# Nanobody mutations against a Bradyrhizobium DUF1971 protein

The target is a DUF1971 domain-containing protein from Bradyrhizobium sp.

Target sequence: MNEQSELWQAIPPGLPADVVAYGRTPDFTPQTLPAAFKSAHTTKSGVWGLIRVLEGRLSYHLELPHEGSKLVSAGETAPIPPNIPHRVAFVEGGRFFVEFFKKRNP

Starting nanobody, numbered sequentially rather than by an antibody scheme: QVQLVESGGGLVQTGDSLRLSCAASGRTLSDYTIGWFRQAPGKERELVAAILWDFGITYYADFAKGRFTISRDNAKNMLYLRMSSLKPEDTAVYYCAAMSMKKNSLSPESFDYWGQGTQVTVSS

Predicted structure:
């Protein structure tokens, strides 16, 4: 069965229209990626992440209750919904960062 | 301004554990990456560990992995470094430092605020 196809559908296609960027992580490389990112972890309540791959290729997996995975190549992005356990790993060396977004305040 | 004051340094023996503290004041740390650097005599300042304050995302230098743990107490505005299995090569002045979380590098040049340092000496 094609379980990989079903898991892809759990990752949203993009960020909500009502969020704005407010910060980011430093760039990560295979040498600097925290061990915690290789196992399940979450963003903050109300905070979206956007994976931005600068070089190489990254595998990105959602955990229960949302199962999804995506291969993110250089120049591509992928959204991380708030409060969703996820993990990442480098597939072909490289560099990426996560940009943080929250709802616009008046 | 962020003001940073380190404490907890001292003379210890090889194999000992030690906890460093950094008291922050002046403003909240929610928009900052805070970290520990160290500088041994005749060497350049090097990252030990850092944490994105609001997110709890941590970074460790290779020599620190498995031996050192960075943590924070948000209510007290305190950053900690627990060091275990200390070796003579860990002898250095340890600095607490802060940078905007908008920056992309953990190099010392990215950090705008620095404490005065606390000496750690590990005897063989």
């Amino acid at each position: 069965m094609n379980e990989q196809s079903e898991l892809w559908q759990a990752i949203p296609p993009g960020l909500p229209a009502d969020v704005v960027a407010y910060g980011r992580t430093p760039d990560f490389t295979p040498q600097t990626l925290p061990a915690a990112f290789k196992s399940a972890h979450t963003t903050k309540s109300g905070v979206w992440g956007l994976i931005r791959v600068l070089e190489g290729r990254l595998s990105y997996h959602l955990e229960l209750p949302h199962e999804g995975s995506k291969l993110v190549s250089a120049g591509e992005t992928a959204p991380i919904p708030p409060n969703i356990p996820h993990r990442v790993a480098f597939v072909e060396g490289g560099r990426f960062f996560v940009e943080f977004f929250k709802k616009r305040n008046p | 301004q962020v003001q940073l004051v380190e404490s907890g340094g001292g003379l210890v023996q090889t194999g000992d554990s030690l906890r460093l503290s950094c008291a922050a004041s002046g403003r909240t740390l929610s928009d900052y990456t805070i970290g520990w650097f160290r500088q041994a005599p005749g060497k350049e300042r090097e990252l030990v560990a850092a944490i994105l304050w609001d997110f709890g995302i941590t970074y460790y230098a290779d020599f620190a992995k498995g031996r050192f743990t960075i943590s924070r107490d948000n209510a007290k505005n305190m950053l900690y470094l627990r060091m275990s299995s200390l070796k003579p090569e860990d002898t250095a002045v340890y600095y607490c430092a802060a940078m905007s979380m908008k920056k992309n590098s953990l190099s010392p040049e990215s950090f705008d605020y620095w404490g005065q340092g606390t000496q750690v000496t590990v005897s063989s």

All structures and binding effects described here are computed, not measured.

## CDR3 near target residues 22–24

In round 1, the K103R variant is predicted to bind about as strongly as the starting design. Lysine and arginine both only graze target Arg24, so this exchange of positive side chains alters little. The start remains the working design.

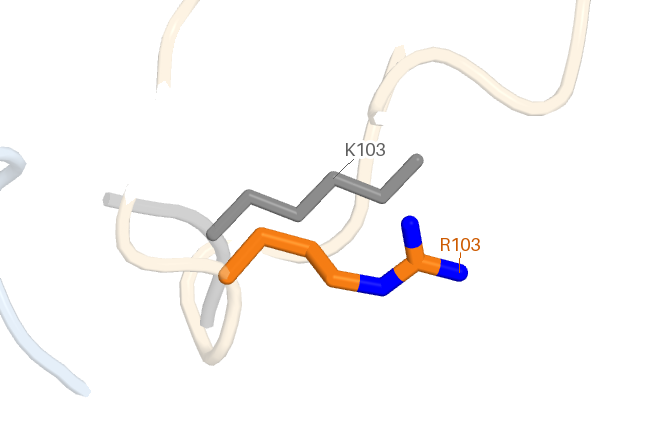
Close-up of K103R, with no target residue near enough to draw; close-ups show old side chains in gray, new ones in orange and target residues in blue. In every panel, a dashed line is a polar contact in that particular model; only those that persist from model to model count as bonds in the text.

In round 2, M101W makes predicted recognition of the target far poorer and is dropped. Binder Met101 lies against target Tyr22 and Gly23 and forms a backbone-to-backbone hydrogen bond with Arg24. The variant cannot be placed reliably, possibly because a rigid indole does not fit where the backbones pair.

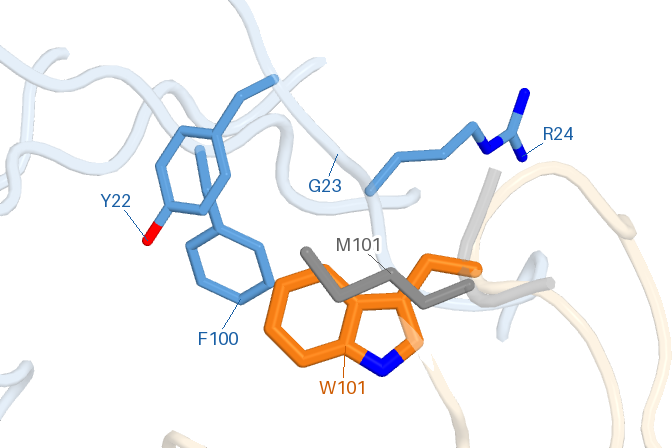
M101W with target Tyr22, Gly23, Arg24 and Phe100.

## CDR2 and the surface around target Phe100

In round 3, the F55Y variant is predicted to bind far worse than the working design. Binder Phe55 rests against target Lys44, Val47 and Phe100, whereas the tyrosine variant has no dependable binding geometry. A hydroxyl may be costly on this largely nonpolar surface, and Phe55 stays.

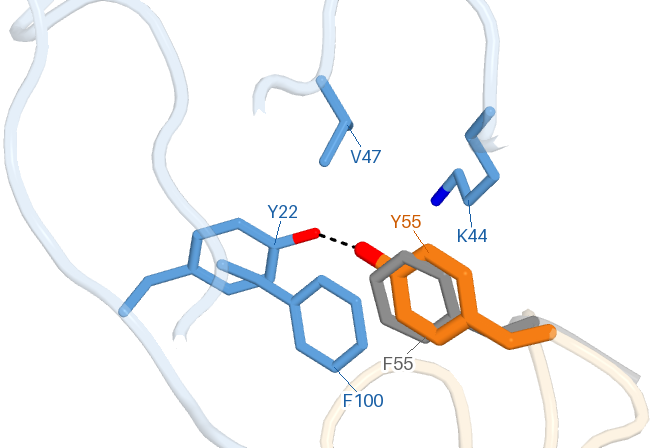
F55Y with target Tyr22, Lys44, Val47 and Phe100.

In round 4, the F55I/E109G variant is expected to bind more strongly and becomes the working design. Ile55 keeps the contacts with target Val47 and Phe100 but leaves Lys44. Binder Asp54 gains a hydrogen bond to target Tyr22, and binder Tyr59 reaches Pro34. CDR3 position 109 makes no lasting target contact as either residue, although this round cannot separate the two mutations.

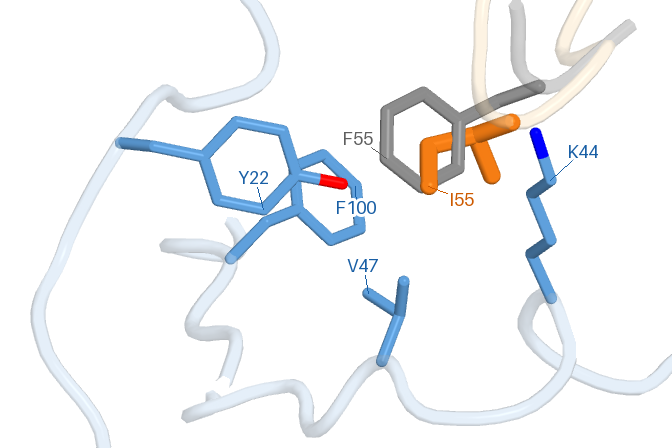
F55I with target Tyr22, Lys44, Val47 and Phe100.

In round 5, D54S/Y59I leaves predicted recognition essentially intact. Ser54 trades the Tyr22 hydrogen bond and a salt bridge with target Lys44 for a backbone hydrogen bond to that lysine. Ile59 keeps target Pro26 and Phe28 but loses Pro34, while binder Ile55 leaves Val47 and Met101 leaves Gly23. The mutations may be individually neutral or may offset each other, and neither is retained.

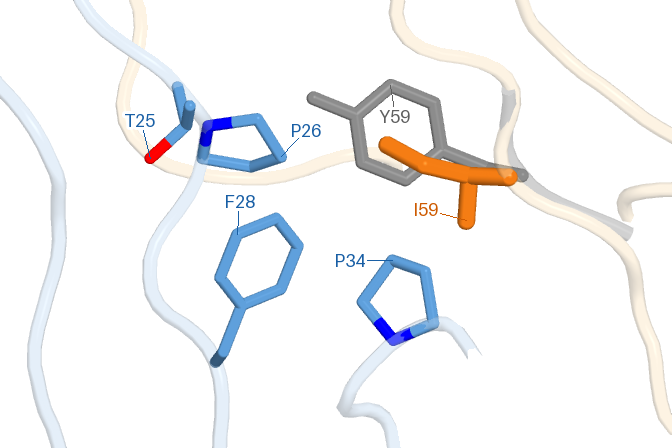
Y59I with target Thr25, Pro26, Phe28 and Pro34.

In round 6, the L52R variant is expected to bind far worse than the working design and is discarded. Binder Leu52 sits against target Thr25 and Phe100. Arginine gives no reliable complex, plausibly because it forces a long, charged side chain into a site suited to a compact hydrophobic one.

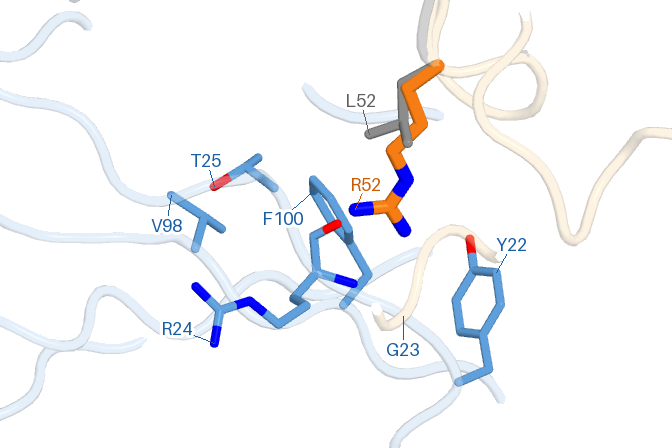
L52R laid onto the earlier design's pose, with target Tyr22, Gly23, Arg24, Thr25, Val98 and Phe100.

In round 7, the D54E variant is predicted to bind less strongly, so Asp54 stays. Glutamate preserves the salt bridge with target Lys44 and adds a backbone hydrogen bond to it. However, target Tyr22 loses both its hydrogen bond from this position and its contact with binder Met101. The side chain's reach appears to matter even when its charge is unchanged.

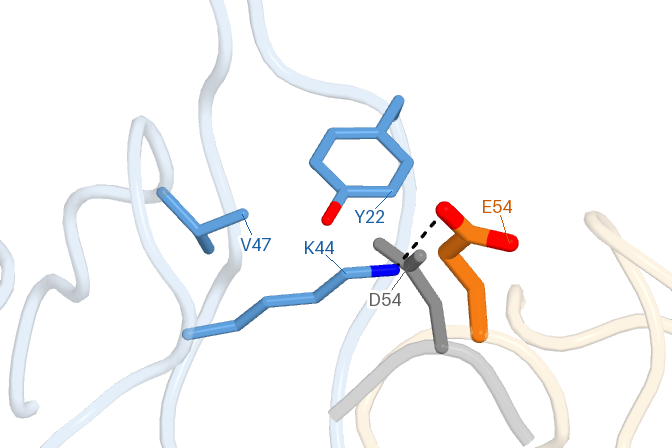
D54E with target Tyr22, Lys44 and Val47.

## CDR1, CDR2 and CDR3 along the target's loops and strands

In round 8, I57M/K103W makes predicted recognition far poorer, and both mutations are dropped. Binder Ile57 meets Phe37 in a target helix, while binder Lys103 only brushes target Arg24, Thr25 and Pro26. The variant's position on the target is uncertain, and the loss cannot be assigned to either mutation.

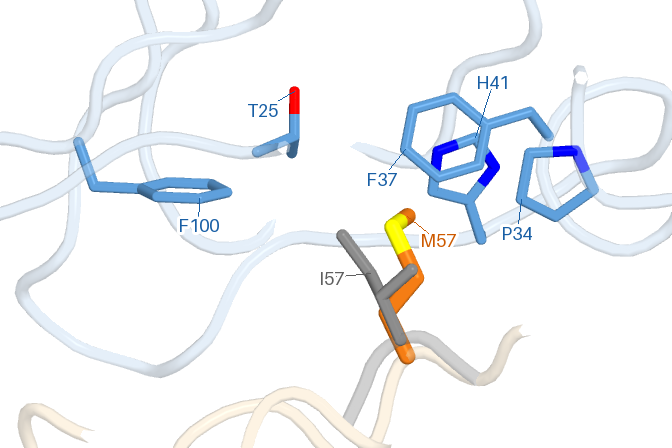
I57M laid onto the earlier design's pose, with target Thr25, Pro34, Phe37, His41 and Phe100.

In round 9, the S30I/K102I variant is modelled to bind worse than the working design and is set aside. In CDR1, Ser30 skims target Tyr22, and Ile30 instead skims the target's own Lys102. In CDR3, the binder's Lys102 lightly touches target Tyr22, Gly23 and Arg24, and isoleucine keeps only Arg24. Such marginal contacts do not explain the decline.

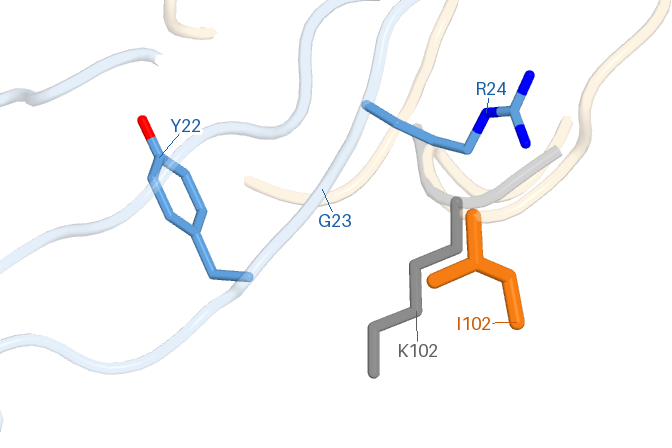
Binder K102I with target Tyr22, Gly23 and Arg24.

In round 10, the Y59M variant is predicted to bind more strongly and becomes the working design. Methionine keeps target Pro26 and Phe28 but gives up Pro34, while binder Ile55 loses Val47 and Met101 loses Tyr22. These losses do not account for a gain, but a flexible nonpolar chain may fit the proline and phenylalanine better than a rigid ring.

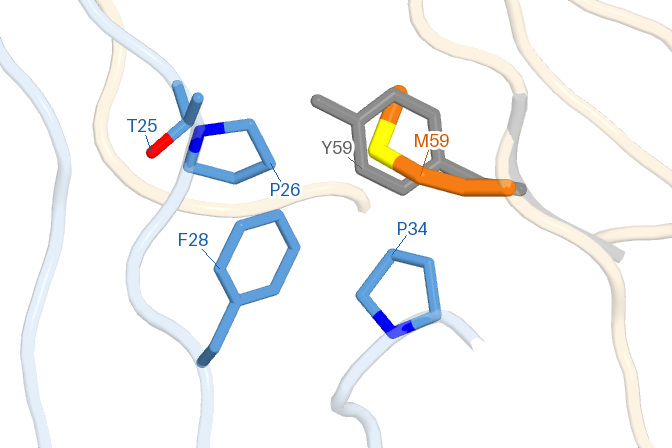
Y59M with target Thr25, Pro26, Phe28 and Pro34.

## CDR2 between target Lys44 and Pro26

In round 11, D54I makes predicted recognition far poorer and is discarded. Isoleucine can form neither the hydrogen bond to target Tyr22 nor the salt bridge with Lys44, and no trustworthy binding mode emerges. A branched, wholly nonpolar side chain seems ill suited to these polar partners.

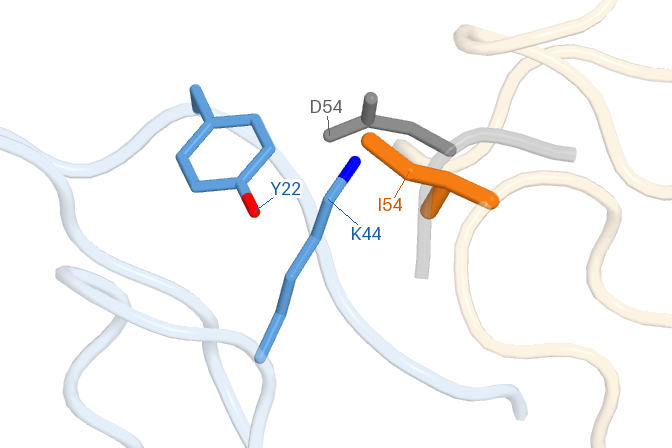
D54I with target Tyr22 and Lys44.

In round 12, the M59W variant is predicted to bind worse than the working design, so Met59 stays. Tryptophan adds target Pro34 to Pro26 and Phe28, and binder Ile55 and Met101 regain Val47 and Tyr22. Meanwhile, binder Leu52 loses target Thr25 and Met101 loses Phe100. The large ring may shift the nanobody, and reaching Pro34 brings no net benefit.

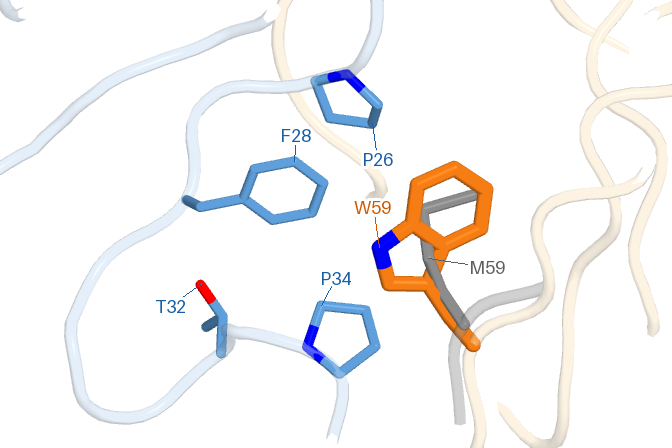
M59W with target Pro26, Phe28, Thr32 and Pro34.

In round 13, the L52I variant is computed to bind more strongly and becomes the working design. Isoleucine keeps target Thr25 and releases Phe100, and binder Met101 recovers its contact with target Tyr22. Because the two side chains are nonpolar isomers, the gain likely reflects shape, with branching nearer the backbone perhaps letting neighboring residues settle.

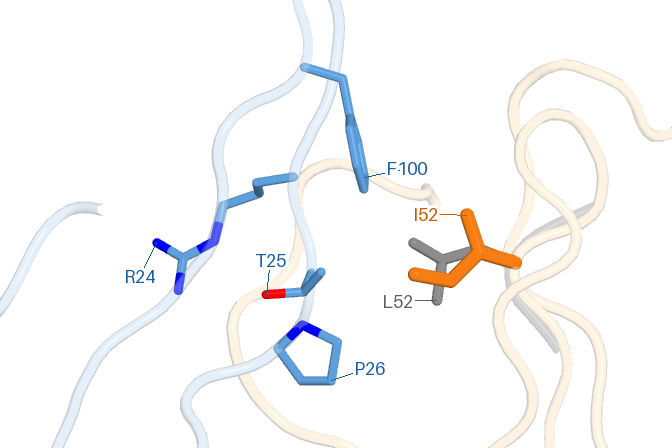
L52I with target Arg24, Thr25, Pro26 and Phe100.

In round 14, the reversion I55F makes predicted recognition poorer, and Ile55 stays. Phenylalanine adds target Lys44 and Val47 to the Phe100 contact. Binder Asp54, however, loses its hydrogen bond to Tyr22, and binder Ile57 exchanges Phe100 for Pro34. With Gly109 unchanged, this round isolates a preference for isoleucine, possibly because it leaves Asp54 room to reach Tyr22.

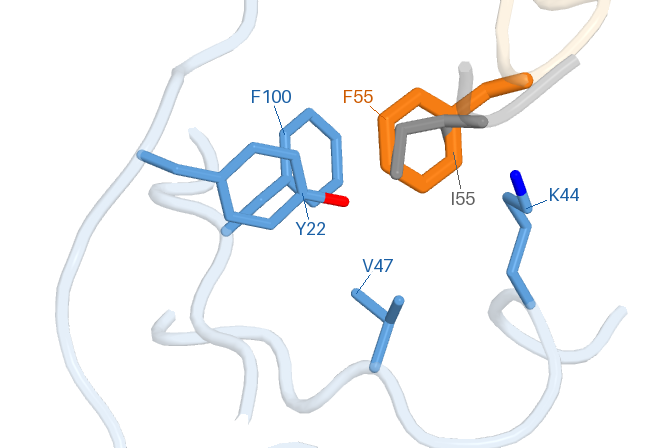
I55F with target Tyr22, Lys44, Val47 and Phe100.

In round 15, the D54Y variant is expected to bind worse than the working design and is dropped. Tyrosine lies against target Tyr22 and Lys44 without the hydrogen bond or salt bridge, and binder Ile57 loses target Phe100. Aromatic packing apparently does not replace aspartate's polar interactions.

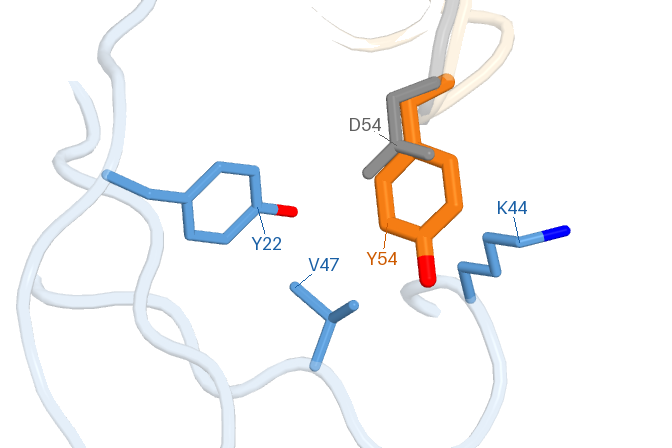
D54Y with target Tyr22, Lys44 and Val47.

## CDR2 and CDR3 along target residues 22–28

In round 16, the M59Y/K102Y variant is predicted to bind much less strongly and is not kept. Binder Tyr59 again reaches target Pro34 as well as Pro26 and Phe28. Binder Tyr102 presses against target Tyr22 and Gly23, which lysine only brushed, and binder Met101 loses Tyr22. Round 10 already favors methionine at 59, and Tyr102 may add to the loss by crowding Met101, but it is not tested alone.

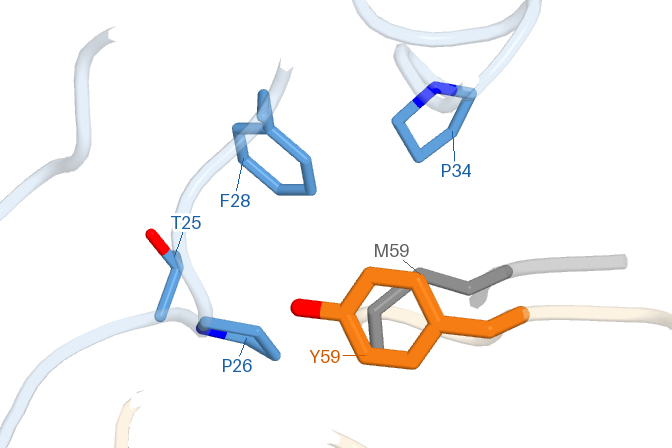
M59Y with target Thr25, Pro26, Phe28 and Pro34.

In round 17, L106F makes predicted recognition far poorer, so binder Leu106 stays. Both side chains contact target Pro26, but with phenylalanine present, binder Met59 moves from Pro26 to Pro34. The larger ring may displace the methionine from the proline they share.

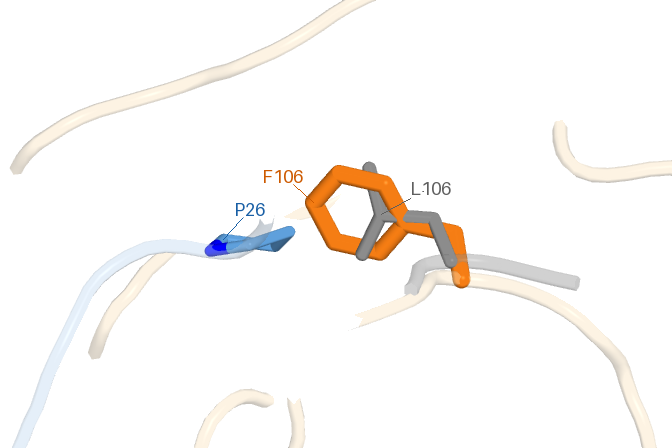
L106F with target Pro26.

## The resulting interface

The best design is the round 13 variant, L52I/F55I/Y59M/E109G. It is predicted to bind far better than the start, with a confidently modelled interface.

Final sequence: QVQLVESGGGLVQTGDSLRLSCAASGRTLSDYTIGWFRQAPGKERELVAAIIWDIGITMYADFAKGRFTISRDNAKNMLYLRMSSLKPEDTAVYYCAAMSMKKNSLSPGSFDYWGQGTQVTVSS

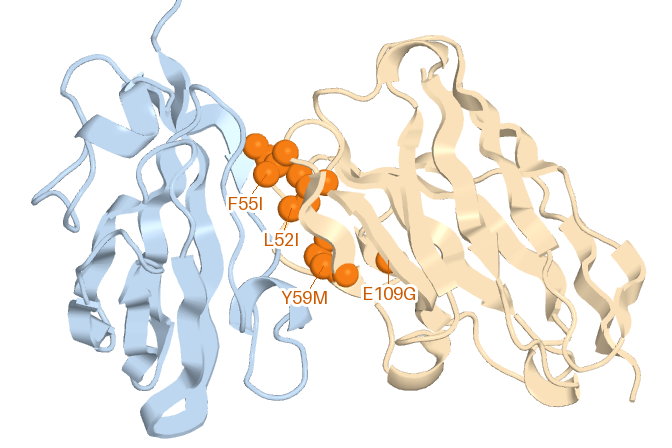
The final complex, with the target in pale blue, the binder in pale orange and side chains that differ from the start as orange spheres.

The predictions favor an interface carried by medium-sized nonpolar side chains in CDR2 and CDR3. In CDR2, binder Ile52 meets target Thr25, Ile55 meets Phe100, Ile57 meets Phe37 and Phe100, and Met59 covers Pro26 and Phe28. In CDR3, binder Met101 lies against target Tyr22, Gly23 and Phe100, and Leu106 shares Pro26.

Polar interactions complete the site. Binder position 54 favors a short polar residue, with aspartate engaging both target Tyr22 and Lys44; serine is tolerated alongside Y59I. Binder Met101 and Asn104 form backbone hydrogen bonds with target Arg24 and Asp27, respectively.

The predictions disfavor aromatic rings at binder positions 54, 55, 59, 101 and 106, arginine at 52, and glutamate or isoleucine at 54. On this target, they favor side chains that fit without disturbing their neighbors over larger ones that touch more of the surface.